# A nanobody against a Vibrio DUF3316 domain-containing protein

Target, the DUF3316 domain-containing protein from Vibrio: MKKALAMITMMVVSGSVLAATQTKKSEKTIQTEVFNSEQKAQQAGFKIIHDLRELSSEELSFKLGVVEPMIVPDSVKINNSELKVESISVEPDKTSYRGLVNVDYQYDIKDQND

Starting nanobody, numbered sequentially along its chain: DVQLVESGGGLVQPGGSLRLSCAASGRTSGVKTMGWFRQAPGKEREFIGAIVPSLNLIYYALSEKGRFTISRDNSKNTLYLQMNSLRPEDTAVYYCAAALEEEASEPEEFDYWGQGTLVTVSS

A model of the two together, with the target as the first chain:
Amino acid sequence: MKKALAMITMMVVSGSVLAATQTKKSEKTIQTEVFNSEQKAQQAGFKIIHDLRELSSEELSFKLGVVEPMIVPDSVKINNSELKVESISVEPDKTSYRGLVNVDYQYDIKDQND
Amino acid sequence: DVQLVESGGGLVQPGGSLRLSCAASGRTSGVKTMGWFRQAPGKEREFIGAIVPSLNLIYYALSEKGRFTISRDNSKNTLYLQMNSLRPEDTAVYYCAAALEEEASEPEEFDYWGQGTLVTVSS
């Protein structure tokens, strides 16, 4: 089992374990289109990063592929991003480029305590 | 009025590692990008990579092949360059630089420069 699923129970808890949640951390690499210049690939990578910053937590969860039934609403966030450009040689003397955006993110899931 | 001071340079054998530091001081509130460059004798300054703190974004030059890692401590005044698997061709003066614009990568886009720290990779 990769992860334990905790059954969520919506309840108002007064004075008990108020933060009965776990933080999960993960990463994802998002690729740009392929370009004939490294500058275009880099700029496409920057655009992905800027677009991600504009997303809501729900939109981020879809984009990052988070599938957690017990996810805490609005808890998905990006911690860090890293952009690299790779070269691609599919023909002799021809080089293409692609941006690789590695995103470190986290989210919270609710525990089943008591 | 931003002051940048690099440290950590020195002599290292091929395959070795070094960590460079860049201490930033002065009126740093307008700085949006901090980066590392290097300059080998007789060559142009070469971009290595940079960080945009407001975006928690690190990016690297195409020529960087995963041997160097940029980081920044939580005090927000020190930039690091971790260099692993060093080779003789990495011998250069390494510069810290700061830009008032985001996503800078060309030398002309950087407004403030440190004095540099020499890294020599030799057996």
């Amino acid at each position: 089992m990769k992860k334990a699923l905790a059954m969520i129970t919506m309840m108002v808890v007064s004075g008990s374990v108020l933060a009965a949640t776990q933080t999960k951390k993960s990463e994802k690499t998002i690729q740009t289109e392929v370009f004939n210049s490294e500058q275009k690939a880099q700029q496409a990578g920057f655009k992905i990063i800027h677009d991600l910053r504009e997303l809501s937590s729900e939109e981020l969860s879809f984009k990052l592929g988070v599938v957690e039934p017990m996810i805490v609403p609005d808890s998905v966030k990006i911690n860090n991003s890293e952009l690299k450009v790779e070269s691609i040689s599919v023909e002799p003397d021809k080089t293409s480029y692609r941006g690789l955006v590695n995103v470190d993110y986290q989210y919270d899931i609710k525990d089943q305590n008591d | 009025d931003v002051q940048l001071v690099e440290s950590g340079g020195g002599l290292v054998q091929p395959g070795g590692s070094l960590r460079l530091s860049c201490a930033a001081s002065g009126r740093t509130s307008g700085v949006k990008t901090m980066g590392w460059f290097r300059q080998a004798p007789g060559k142009e300054r070469e971009f290595i990579g940079a960080i945009v703190p407001s975006l928690n974004l690190i990016y690297y030059a195409l020529s960087e092949k995963g041997r160097f890692t940029i980081s920044r401590d939580n005090s927000k005044n020190t930039l690091y360059l971790q260099m692993n698997s060093l080779r003789p061709e990495d011998t250069a003066v390494y510069y810290c630089a700061a830009a008032l614009e985001e996503e800078a990568s060309e030398p002309e886009e950087f407004d403030y420069w440190g004095q540099g720290t020499l890294v020599t990779v030799s057996s």

All structures and binding outcomes here were computed predictions, and none was measured experimentally.

## The CDR2 strand and the CDR3 loop

The first mutant, Tyr59Asp in CDR2, greatly reduced predicted binding. In the starting design the tyrosine had rested against the target's Phe46 and Leu83, whereas with aspartate the nanobody could not be placed reliably. A short, charged side chain was probably a poor substitute for a ring covering two hydrophobic residues. The starting design remained the running best.

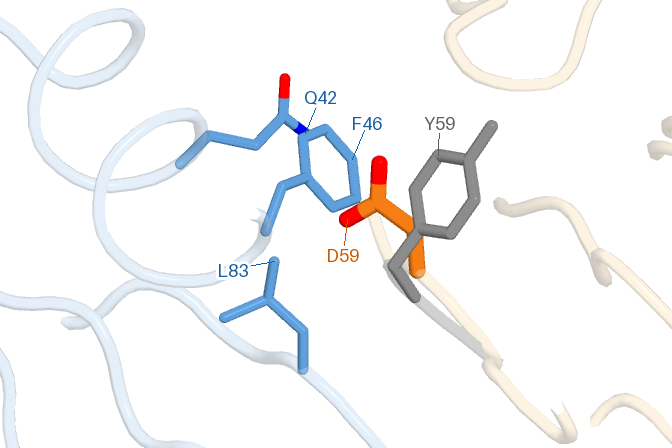
Tyr59Asp overlaid on the earlier pose, with the old side chain gray, the new one orange, and target Gln42, Phe46 and Leu83 blue. The close-ups each come from a single predicted structure, whose polar contacts are dashed; only those that persist from model to model count as bonds in the text.

With Glu103Tyr and Phe110Tyr, both in CDR3, the modelled interface deteriorated sharply. Glu103 had lain against target Phe46 and His50 and hydrogen-bonded to the histidine, while the tyrosine kept only Phe46. The binder's Leu57 also lost touch with target Ser81. Position 110 made no lasting contact in either form, so the lost His50 interaction was the more obvious suspect in this background.

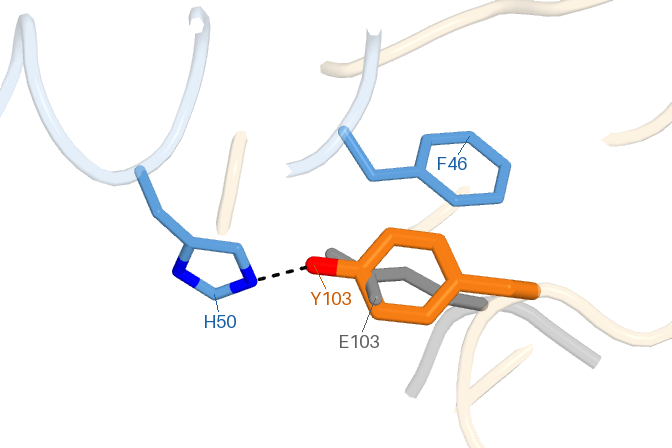
Glu103Tyr beside target Phe46 and His50.

Ile58His in CDR2, paired with Glu103Trp, reduced predicted binding. The backbone of Ile58 had hydrogen-bonded to that of target Ser81 and Leu83, as neighbouring strands do in a sheet. The mutant docked differently, with His58 disengaged and Trp103 against target Phe46 and Lys47, its backbone bonding to Lys40 and Gln43. These new contacts apparently did not make up for the lost strand pairing.

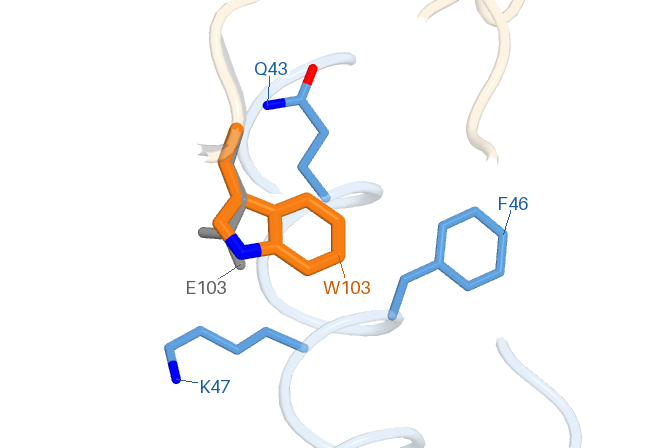
Glu103Trp near target Gln43, Phe46 and Lys47, with the old binder overlaid on the new pose.

Three conservative CDR3 replacements, Glu106Asp, Glu108Asp and Phe110Tyr, left predicted binding essentially unchanged and were not kept. None of these positions engaged the target consistently, before or after, although the binder's framework residue Leu62 traded target Tyr97 for Gln42. This also made Phe110Tyr a less likely cause of the earlier loss.

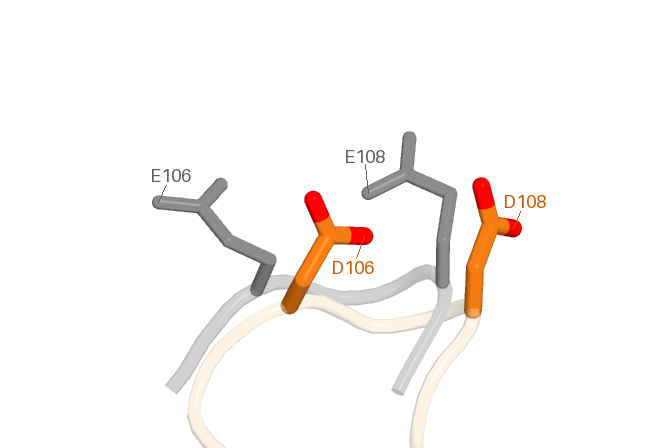
Glu106Asp and Glu108Asp, with no target residue near enough to draw.

Combining Leu55Glu, Asn56Leu and Tyr59His in CDR2 reduced predicted binding severely, and no dependable pose emerged. Leu55 had touched target Arg53, Asn56 had hydrogen-bonded to the target backbone at Asn79 and Ser81, and Tyr59 had covered target Phe46 and Leu83. Leucine lacks asparagine's hydrogen-bonding amide, and histidine is smaller and more polar than tyrosine, but the three effects could not be separated.

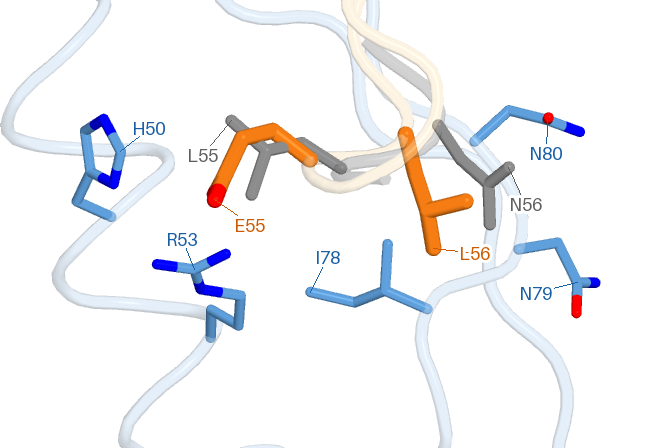
Asn56Leu and Leu55Glu overlaid on the earlier pose, near target His50, Arg53, Ile78, Asn79 and Asn80.

## Between the target's helix and strand

Leu57Phe in CDR2 improved predicted binding and became the running best. Leucine had spanned Phe46 and Ile49 on the target's helix and Ser81 on its strand. Phenylalanine kept all three and reached Glu82 and Leu83 as well, so the broader ring probably filled the space between helix and strand more completely. Nearby, the binder's Ile58 gained a contact with target Glu82, and its Tyr60 a hydrogen bond to the same residue. Binder Leu62 exchanged target Tyr97 for Gln39.

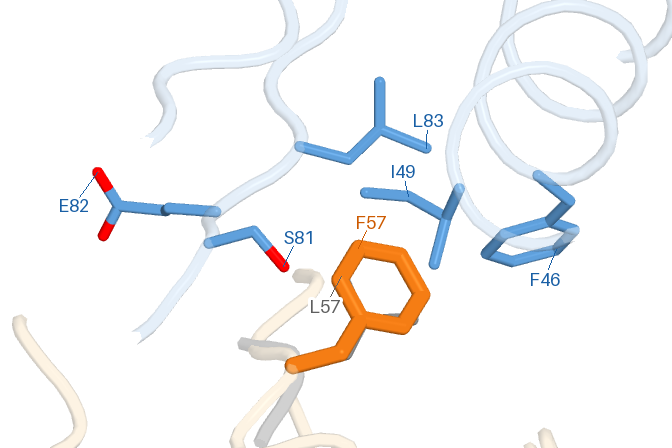
Leu57Phe among target Phe46, Ile49, Ser81, Glu82 and Leu83.

When Leu55Phe in CDR2 and Ser105Thr in CDR3 were added, the modelled interface improved, and both were carried forward. Leucine had reached only target Arg53, but phenylalanine also met Ile49 and Ile78, forming another bridge from helix to strand. The binder's Ser54 gained a hydrogen bond to Arg53. Neither serine nor threonine at 105 had a stable partner, which made the ring the likelier contributor, though it was not tested alone.

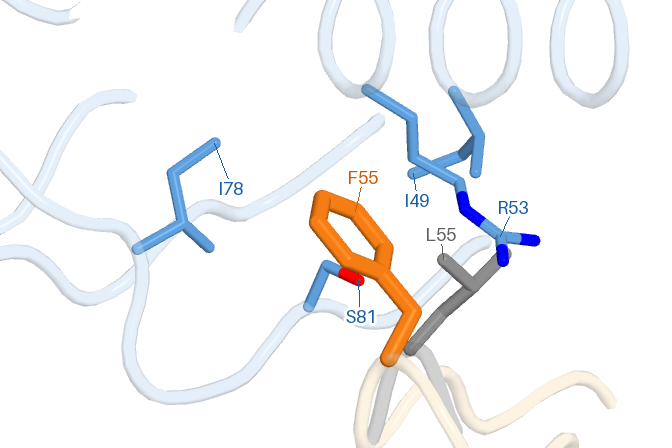
Leu55Phe beside target Ile49, Arg53, Ile78 and Ser81.

The mutant carrying Phe55Val, Ile58Pro and Tyr59Trp showed greatly reduced predicted binding. Its placement was too uncertain to read contacts from, but each replacement had a plausible cost. Valine is short of the reach that took Phe55 to target Ile49 and Ile78. Proline lacks the amide hydrogen used in strand pairing, and tryptophan may have been too bulky against target Phe46.

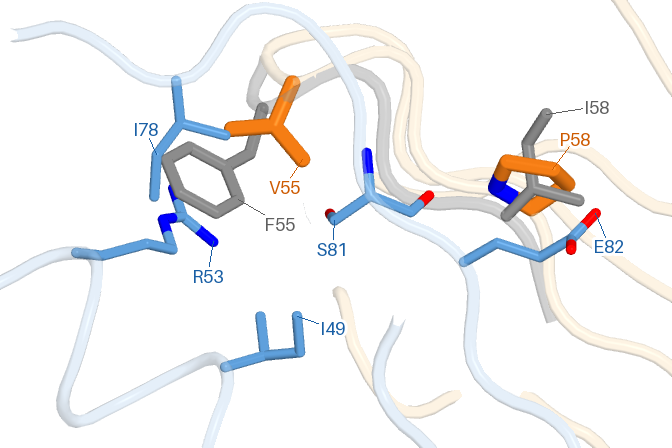
Phe55Val and Ile58Pro overlaid on the earlier pose, near target Ile49, Arg53, Ile78, Ser81 and Glu82.

Phe55Glu alone made the modelled interface deteriorate badly. Glutamate stayed against target Arg53 and formed a salt bridge with it, but gave up Ile49 and Ile78, and the binder's Ser54 lost its bond to the arginine. Pairing charges here seemed to be worth much less than covering the two isoleucines.

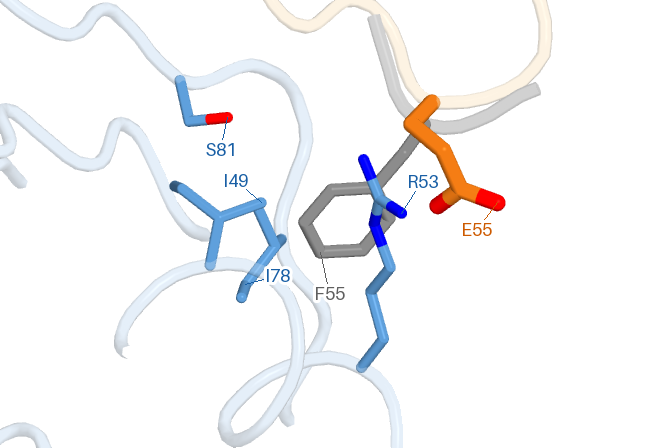
Phe55Glu with target Ile49, Arg53, Ile78 and Ser81.

With Asn56Glu, Phe57Ser and Ile58His together, predicted binding was steeply reduced and the pose became unreliable. These replacements rewrote the middle of the CDR2 strand, where Asn56 and Ile58 had paired with the target's backbone and Phe57 had joined its helix and strand. Shrinking that ring to serine probably removed much of the packing, although the flanking replacements may also have mattered.

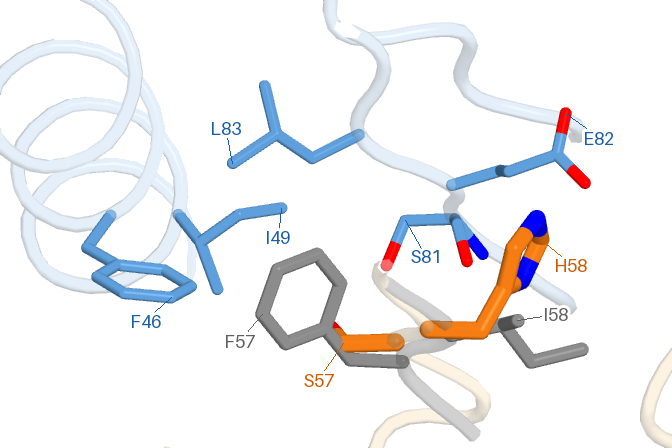
Phe57Ser and Ile58His overlaid on the earlier pose, near target Phe46, Ile49, Ser81, Glu82 and Leu83.

## Around target Phe46 and Arg53

Phe55Leu with Glu103Tyr greatly reduced predicted binding, leaving no trustworthy model of the complex. Restoring leucine presumably surrendered the contacts with target Ile49 and Ile78, just as the glutamate that bonded to target His50 was removed. The share of each replacement was unresolved.

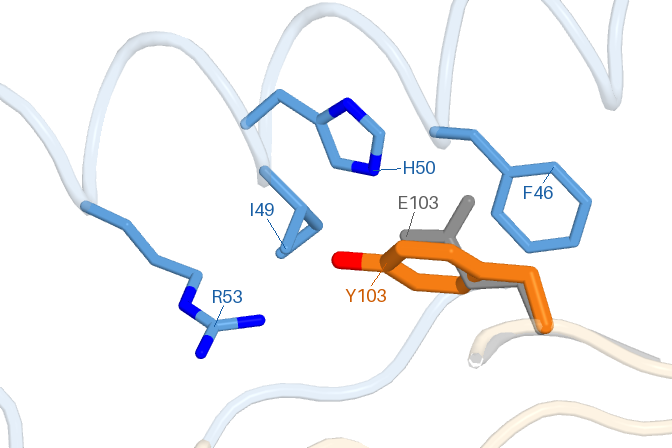
Glu103Tyr overlaid on the earlier pose, near target Phe46, Ile49, His50 and Arg53.

The single replacement Tyr59Lys caused a large reduction in predicted binding. Tyr59 had leaned on target Phe46 in the running best, and with lysine no convincing docking was found. Since both a negative and a positive side chain had now fared badly here, the likely need was for an uncharged ring against the phenylalanine.

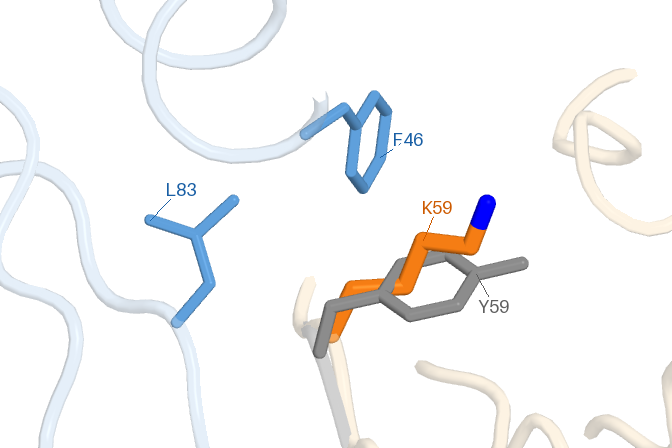
Tyr59Lys overlaid on the earlier pose, beside target Phe46 and Leu83.

After Val52Ile in CDR2, predicted binding was about the same, and the running best kept its valine. That residue had only grazed target Arg53, and isoleucine made no persistent contact. An extra methyl group at the rim apparently mattered little.

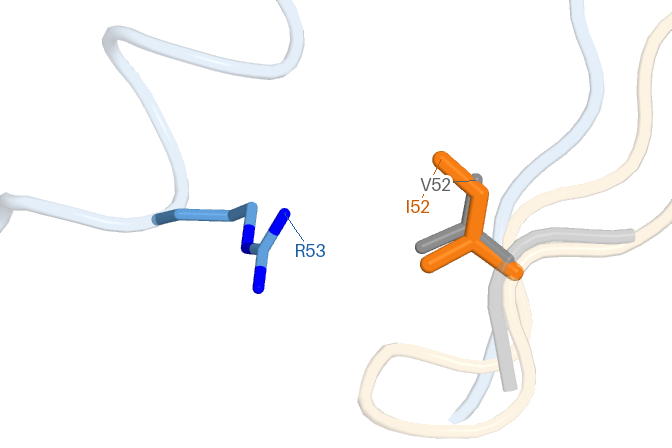
Val52Ile near target Arg53.

Phe55Ile, Ile58Leu and Glu103Gly led to a marked deterioration of the modelled interface. Leu58 preserved both the backbone pairing and the contact with target Glu82, so the visible losses lay elsewhere. Ile55 reached only target Arg53, and the binder's Ser54 no longer bonded to it. Gly103 lost target His50 and merely brushed Phe46. Thinner coverage of the helix from both loops was the likely explanation.

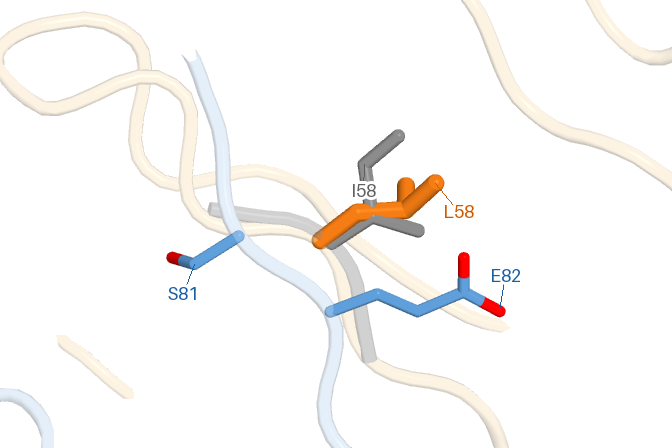
Ile58Leu alongside target Ser81 and Glu82.

Phe57Asn reduced predicted binding drastically. Asparagine touched target Ile49 and hydrogen-bonded to Ser81, but lost Phe46, Glu82 and Leu83. Other binder residues loosened too: Ser54 lost its bond to target Arg53, Phe55 left target Ile49, and Leu62 left target Val85. The ring at 57 thus appeared to help seat the wider interface, which one new hydrogen bond could not do.

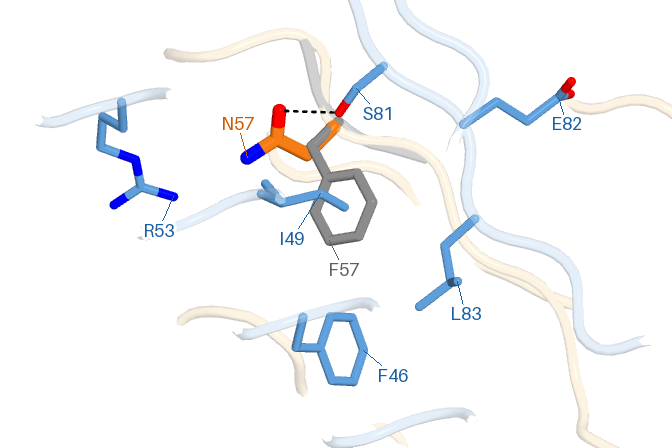
Phe57Asn among target Phe46, Ile49, Arg53, Ser81, Glu82 and Leu83.

For Gly30Ser in CDR1 combined with Phe55Glu, the modelled interface deteriorated. Position 30 had no regular partner either way. The nanobody adopted another pose, in which residue 55 left target Ile49, Arg53 and Ile78 for a salt bridge with Lys47 and a backbone hydrogen bond to His50, close to the like charge of Asp51. Once more, a salt bridge did not seem to replace the ring's packing.

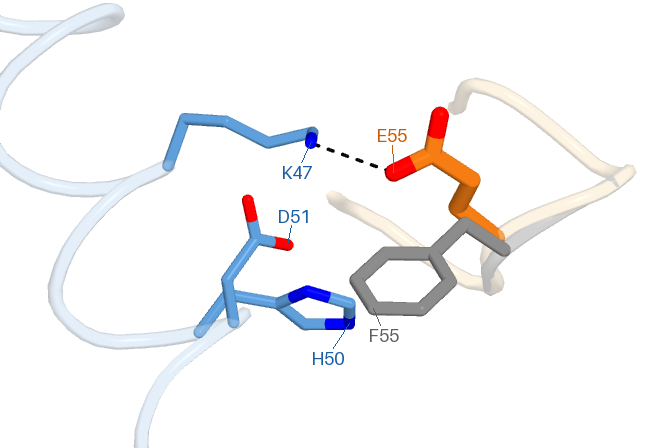
Phe55Glu near target Lys47, His50 and Asp51, with the old binder overlaid on the new pose.

Val52Ile, Glu103Tyr and Glu106Gln together improved predicted binding, and all three were kept. Tyr103 retained target Phe46, gave up His50 and hydrogen-bonded to Arg53 instead. Ile52 only skimmed that arginine, as valine had, and position 106 still made no lasting contact.

Tyr103 had appeared in two much poorer mutants, both with leucine at 55. Phe55 may have held target Arg53 where the tyrosine could reach it, but this was not tested directly. Although Val52Ile had been neutral alone, the gain could not be assigned to any one of the three replacements.

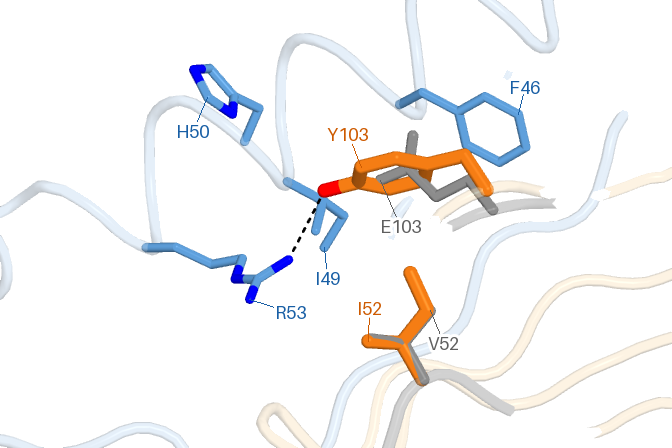
Glu103Tyr and Val52Ile with target Phe46, Ile49, His50 and Arg53.

## The whole interface

This mutant was the best design overall, with predicted binding greatly improved over the start and a confidently modelled interface. It carried Val52Ile, Leu55Phe, Leu57Phe, Glu103Tyr, Ser105Thr and Glu106Gln.

Final nanobody: DVQLVESGGGLVQPGGSLRLSCAASGRTSGVKTMGWFRQAPGKEREFIGAIIPSFNFIYYALSEKGRFTISRDNSKNTLYLQMNSLRPEDTAVYYCAAALEEYATQPEEFDYWGQGTLVTVSS

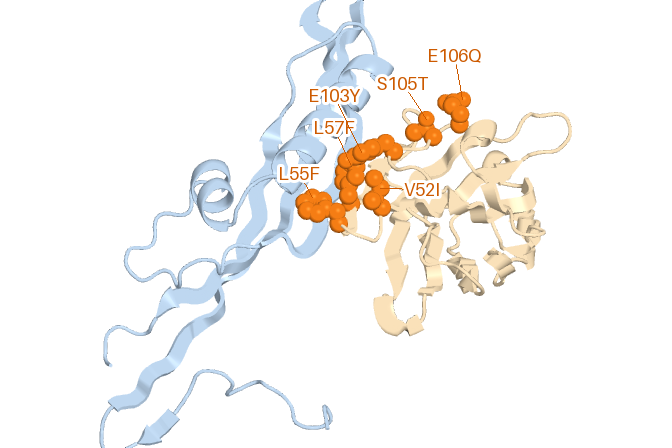
The final complex, with the target pale blue, the binder pale orange, and side chains that differ from the start as orange spheres.

The predictions favored a binder whose CDR2 backbone, at 56 and 58, paired with the target's strand at Ser81 and Leu83, while alternating aromatic side chains covered the adjacent hydrophobic surface. Phe55 lay on target Ile49, Arg53 and Ile78, Phe57 stretched from target Phe46 and Ile49 to the strand, and Tyr59 met target Phe46. The framework extended this patch, with Tyr60 on target Glu82 and Lys84, and Leu62 on target Glu38, Gln39, Gln42 and Val85, though neither was varied.

Around target Arg53, the favored design placed hydrogen bonds from Ser54 and Tyr103 and a salt bridge from Glu102. Position 103 seemed to need a side chain that both covered target Phe46 and found a polar partner, which tyrosine did in only one of the backgrounds tried. Conservative replacements at 52, 106, 108 and 110 made little difference without other changes. The predictions argued against charge at 55 or 59 and small polar residues at 57, even when these gained a salt bridge or hydrogen bond, and, less directly, against disturbing the backbone pairing at 58.